Mutating a minibinder against Rpo5

The target was DNA-directed RNA polymerase subunit Rpo5.

Target sequence: MKREILKHQLVPEHVILNESEAKRVLKELDAHPEQLPKIKTTDPVAKAIGAKRGDIVKIIRKSPTAEEFVTYRLVQD

Starting binder sequence: SRRERFLEILARRLRRVGRREGVPVRALIEEDSDGNLVLVVPLADPREDPERPKVRYAQIILSEDGEVTILAKPYAGLIRRALRRALREFRAQ

All structures and outcomes here were predicted by computation, not measured.

1. With K73R, the binder's predicted hold on the target loosened. Binder loop residue K73 rested against target D30, and arginine did the same, so the contacts did not explain the loss. The starting design remained the parent, the best design so far and the basis for the next round.

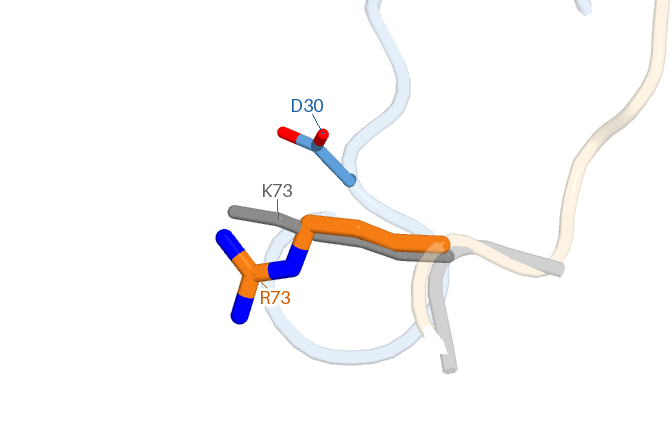
K73R beside target D30, with the old side chain in gray, the new one in orange and the target in blue. The close-ups each come from a single predicted structure, whose polar contacts are dashed; the text follows the consensus of the predictions, so the two can differ.

2. Per the model, binding after V40A+R85A rose sharply, and this became the parent. On binder strand 2, V40 had leaned on target T71, whereas alanine only grazed F69 and T71. Position 85, in helix 2, had no steady contact either way. Binder E30 gained a hydrogen bond to target T71, K54 a salt bridge to E28, and L71 a contact with A31, while binder Y57 let go of target E68 and F69. A smaller residue at 40 may have let the sheet settle differently, but neither mutation was tested alone.

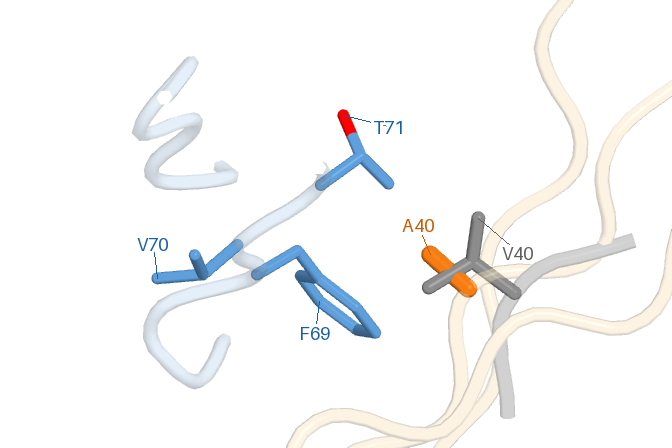
V40A with target F69, V70 and T71.

3. As a variant of the parent, E31V+I61N was a far weaker predicted binder and was discarded. E31 on binder strand 1 had hydrogen-bonded through its backbone to target R73, and I61 on strand 3 had touched target P37. The variant could not be placed reliably, perhaps partly because polar asparagine suited the proline ring poorly.

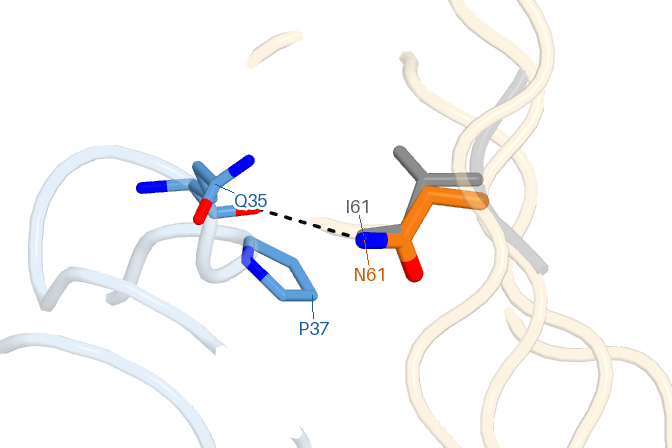
I61N with target Q35 and P37.

4. Engineering in K73Y gave the target a much looser predicted partner, and the parent stayed. The binder's lysine had lain against target D30, but with tyrosine no dependable binding arrangement emerged. A rigid, neutral ring may have fitted badly beside this acidic residue.

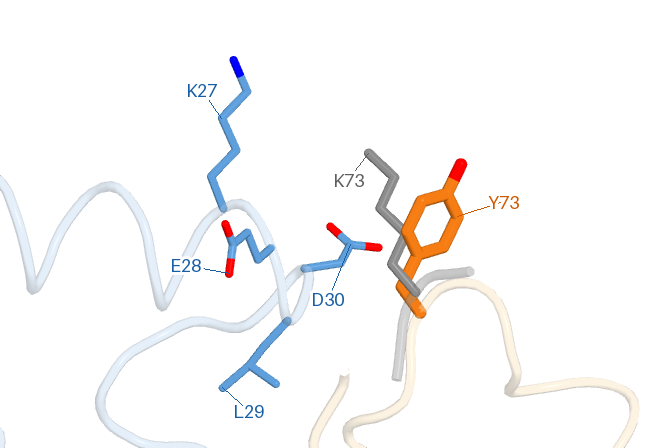
K73Y with target K27, E28, L29 and D30.

5. With A27L+E31A, the modelled hold slackened greatly, and the pair was dropped. Binder loop position 27 still skimmed target F69, and position 31 kept its backbone hydrogen bond to target R73. These unchanged contacts left the loss unexplained.

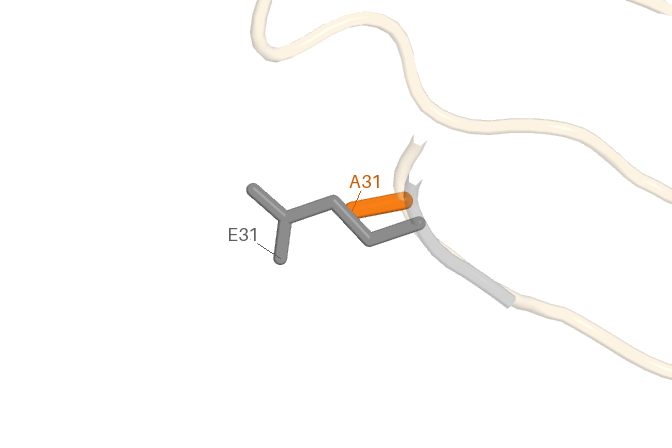
E31A, with no target residue close enough to be drawn.

6. Computed binding after Q59W+I61F fell far below that of the parent, which was kept. On binder strand 3, Q59 had touched target T71 and hydrogen-bonded to the backbone of Y72, while I61 met target P37. The model found no convincing placement for the variant, possibly because two aromatic rings crowded the interface.

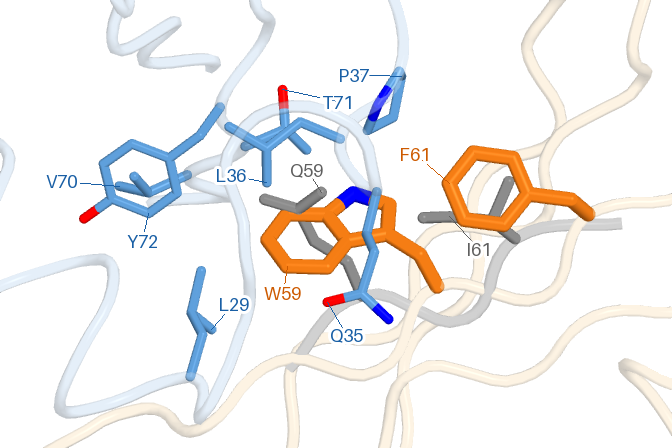
Q59W+I61F with target residues including P37, T71 and Y72.

7. The E30D+L71R variant was predicted to be a much weaker binder and was set aside. Binder E30 had formed salt bridges with target R61 and R73, and L71 on strand 4 had nestled among target L29, A31, Q35 and L36. The new complex was too uncertain to read. Aspartate may have been too short, or arginine too polar for that largely hydrophobic patch.

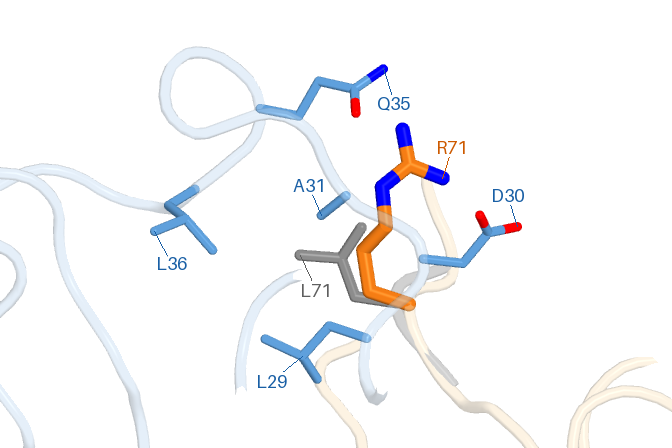
L71R with target L29, D30, A31, Q35 and L36.

8. Building in D34Y+Y57W made the binder a far looser partner in the model, so neither mutation was kept. Binder loop residue 34 still touched target K38 but traded its salt bridge with K40 for simple contact. W57 on strand 3 reached target E68 and F69 as well as V70. The lost charge pair may have outweighed the added contacts.

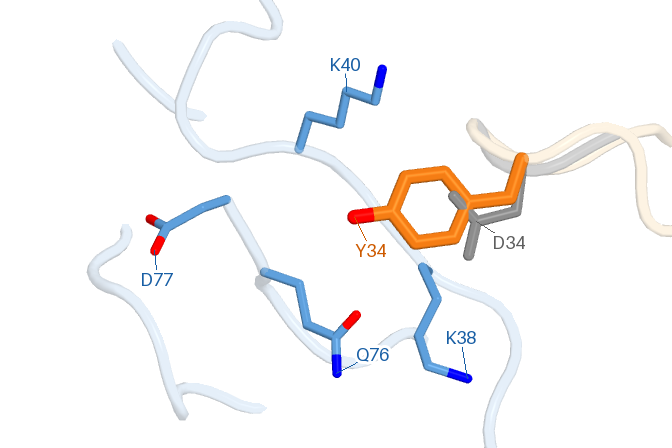
D34Y with target K38, K40, Q76 and D77.

9. With P74R, the predicted hold tightened, giving a new parent. The binder's loop proline had brushed target E28, and arginine made no steady contact. Nearby, however, binder A72 gained a backbone-to-backbone hydrogen bond with target L29, although some contacts disappeared, including the salt bridge from binder K54 to target E28. Removing proline's constraint plausibly let the loop align with the target's main chain.

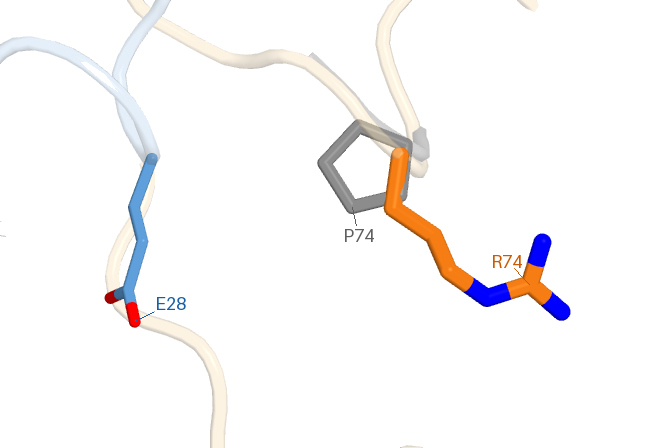
P74R with target E28.

10. Per the model, binding after E30H dropped steeply, and the parent stood. The binder's glutamate had made salt bridges to target R61 and R73 and a hydrogen bond to T71. Histidine touched R61 and T71 and hydrogen-bonded to R73, but formed neither bridge. This single mutation suggested that the arginine pair needed a negative charge opposite it.

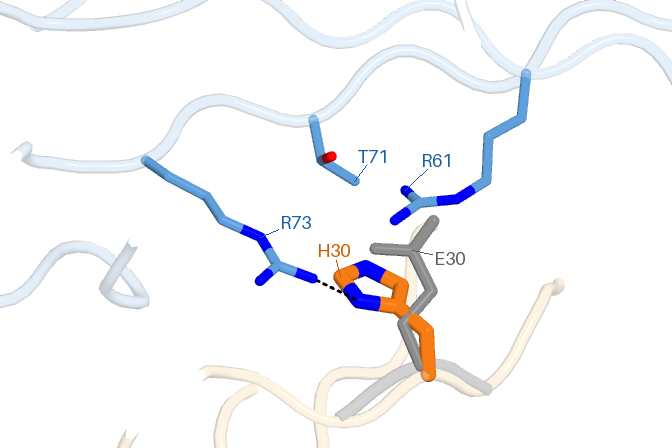
E30H with target R61, T71 and R73.

11. As a variant of the parent, K54E+Y57I was a far poorer predicted binder and went no further. On binder strand 3, the previously unengaged position 54 now met target V70 and Y72, while position 57 left V70 for L29 and Y72. Binder K73 also moved from target D30 to E28, suggesting a shifted, less favorable fit.

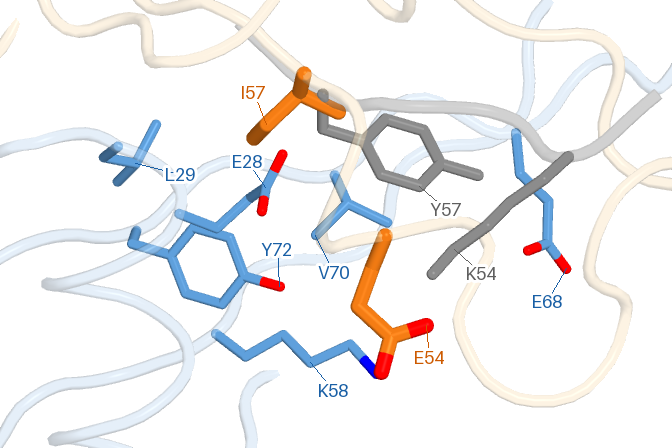
K54E+Y57I with target residues including L29, V70 and Y72.

12. Introducing R26H+E31W left the target with a much looser computed partner, and the parent was retained. Binder loop residue 26 stayed against target E67 and F69 but lost its salt bridge to E67, while W31 preserved the backbone bond to target R73. The missing bridge was a plausible cause, though tryptophan could have contributed.

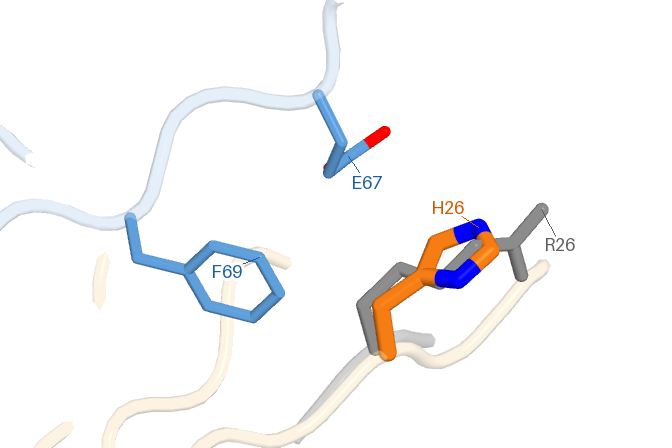
R26H with target E67 and F69.

13. With D32E+S33D, the modelled grip weakened greatly, and both mutations were rejected. Binder D32 and S33, where strand 1 turned into a loop, had hydrogen-bonded to the backbone of target K38. Those bonds vanished, as did the one from binder E31 to target R73. The new D33 also sat near target D43, where like charges probably repelled.

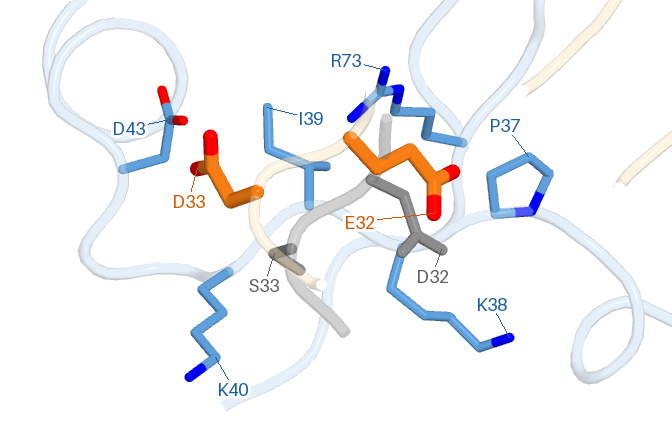
D32E+S33D with target residues including P37, K38, D43 and R73.

14. Predicted binding after R56Y+K73R moved upward, and the pair was carried forward. Position 56 on binder strand 3 had no steady contact before or after. Binder residue 73 left target D30 and hydrogen-bonded to the backbones of K27 and E28, the latter through its own backbone. Since K73R alone had fared worse in round 1, any benefit from it presumably depended on R56Y or on the mutations adopted in between.

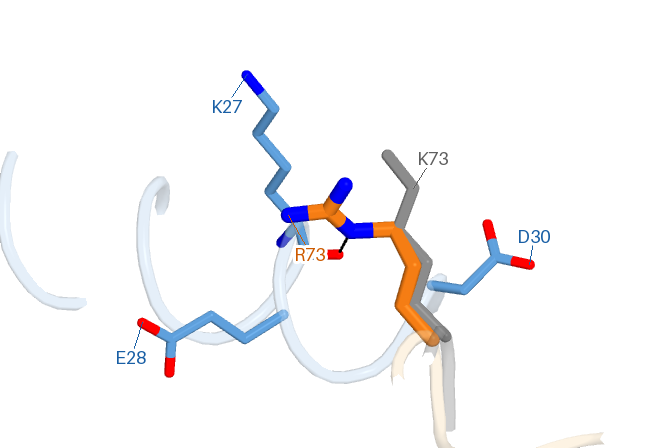
K73R with target K27, E28 and D30.

15. The D32R+Y57H variant was a much weaker binder than the parent in the model and was abandoned. Binder H57 touched target V70 just as tyrosine had. R32 kept the bond to the backbone of target K38 but brought positive charge near target R73, and binder S33 lost its contacts with target K38 and K40. Repulsion may have displaced this loop.

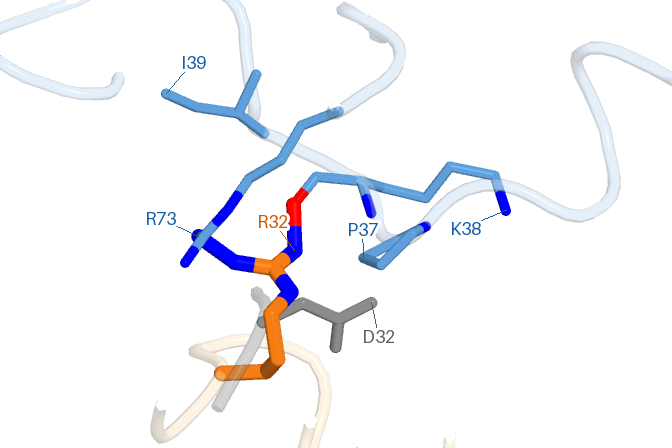
D32R with target P37, K38, I39 and R73.

16. With E8R+I61R engineered in, the target had a partner of about the same predicted strength, and the parent stayed. Position 8 in binder helix 1 never steadily engaged the target. Binder residue 61 exchanged its contact with target P37 for a hydrogen bond to the backbone of Q35, but approached positively charged K38. Gain and cost may have cancelled.

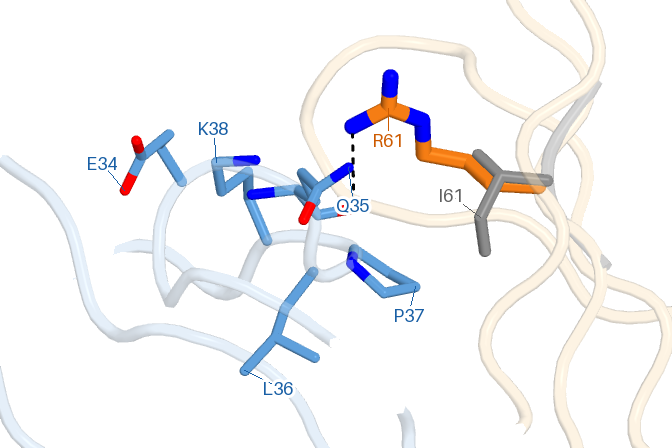
I61R with target E34, Q35, L36, P37 and K38.

17. With A27M+Y57E, the predicted hold loosened, and the pair was not adopted. Binder M27 only grazed target F69, as alanine had. E57 stayed against target V70 and added a hydrogen bond from its backbone to target E28. The contacts offered no clear reason for the decline.

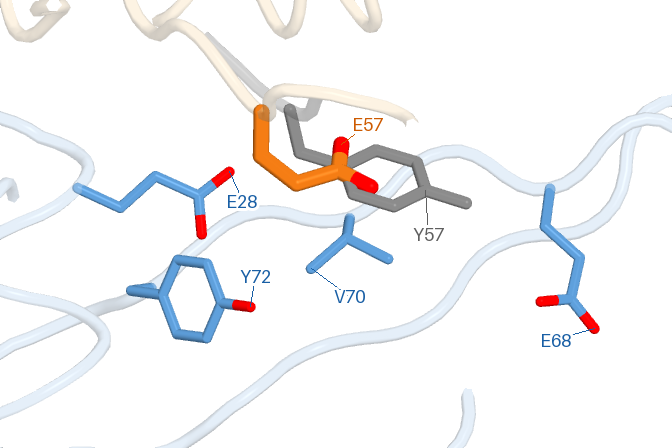
Y57E with target E28, E68, V70 and Y72.

The best design was the parent from round 14, carrying V40A+R56Y+K73R+P74R+R85A. It was predicted to bind far better than the start, with a confidently modelled interface.

Final binder sequence: SRRERFLEILARRLRRVGRREGVPVRALIEEDSDGNLVLAVPLADPREDPERPKVYYAQIILSEDGEVTILARRYAGLIRRALRAALREFRAQ

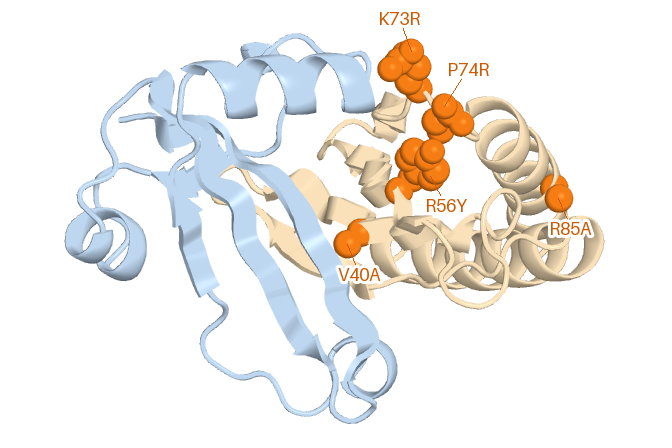
The whole final complex, with the target in pale blue, the binder in pale orange and side chains that differ from the start as orange spheres.

The predictions favored a binder that matched the target's charges and hydrogen-bonded to its backbone. The clearest requirement was glutamate at binder position 30, facing target R61 and R73. Paired mutations gave less direct support for binder R26 opposite target E67, for the short polar D32, S33 and D34 around target K38, and for Q59 at the backbone of target Y72. At the target's K27 to L29 stretch, the favored binder loop had no proline at 74 and made backbone bonds through A72 and R73.

Nonpolar contacts completed the modelled interface: binder L28, a small A40 and P42 against target F69, Y57 against V70, V38 and I61 against P37, and L71 against L29 and L36. Position 61 also tolerated arginine. The predictions argued against giving up the salt bridges at binder positions 26 and 30, placing like charges beside target D43 or R73, and putting aromatic rings at binder position 73 or at 59 and 61 together. Every variant replacing E31 or Y57 also fared worse, though always alongside another mutation.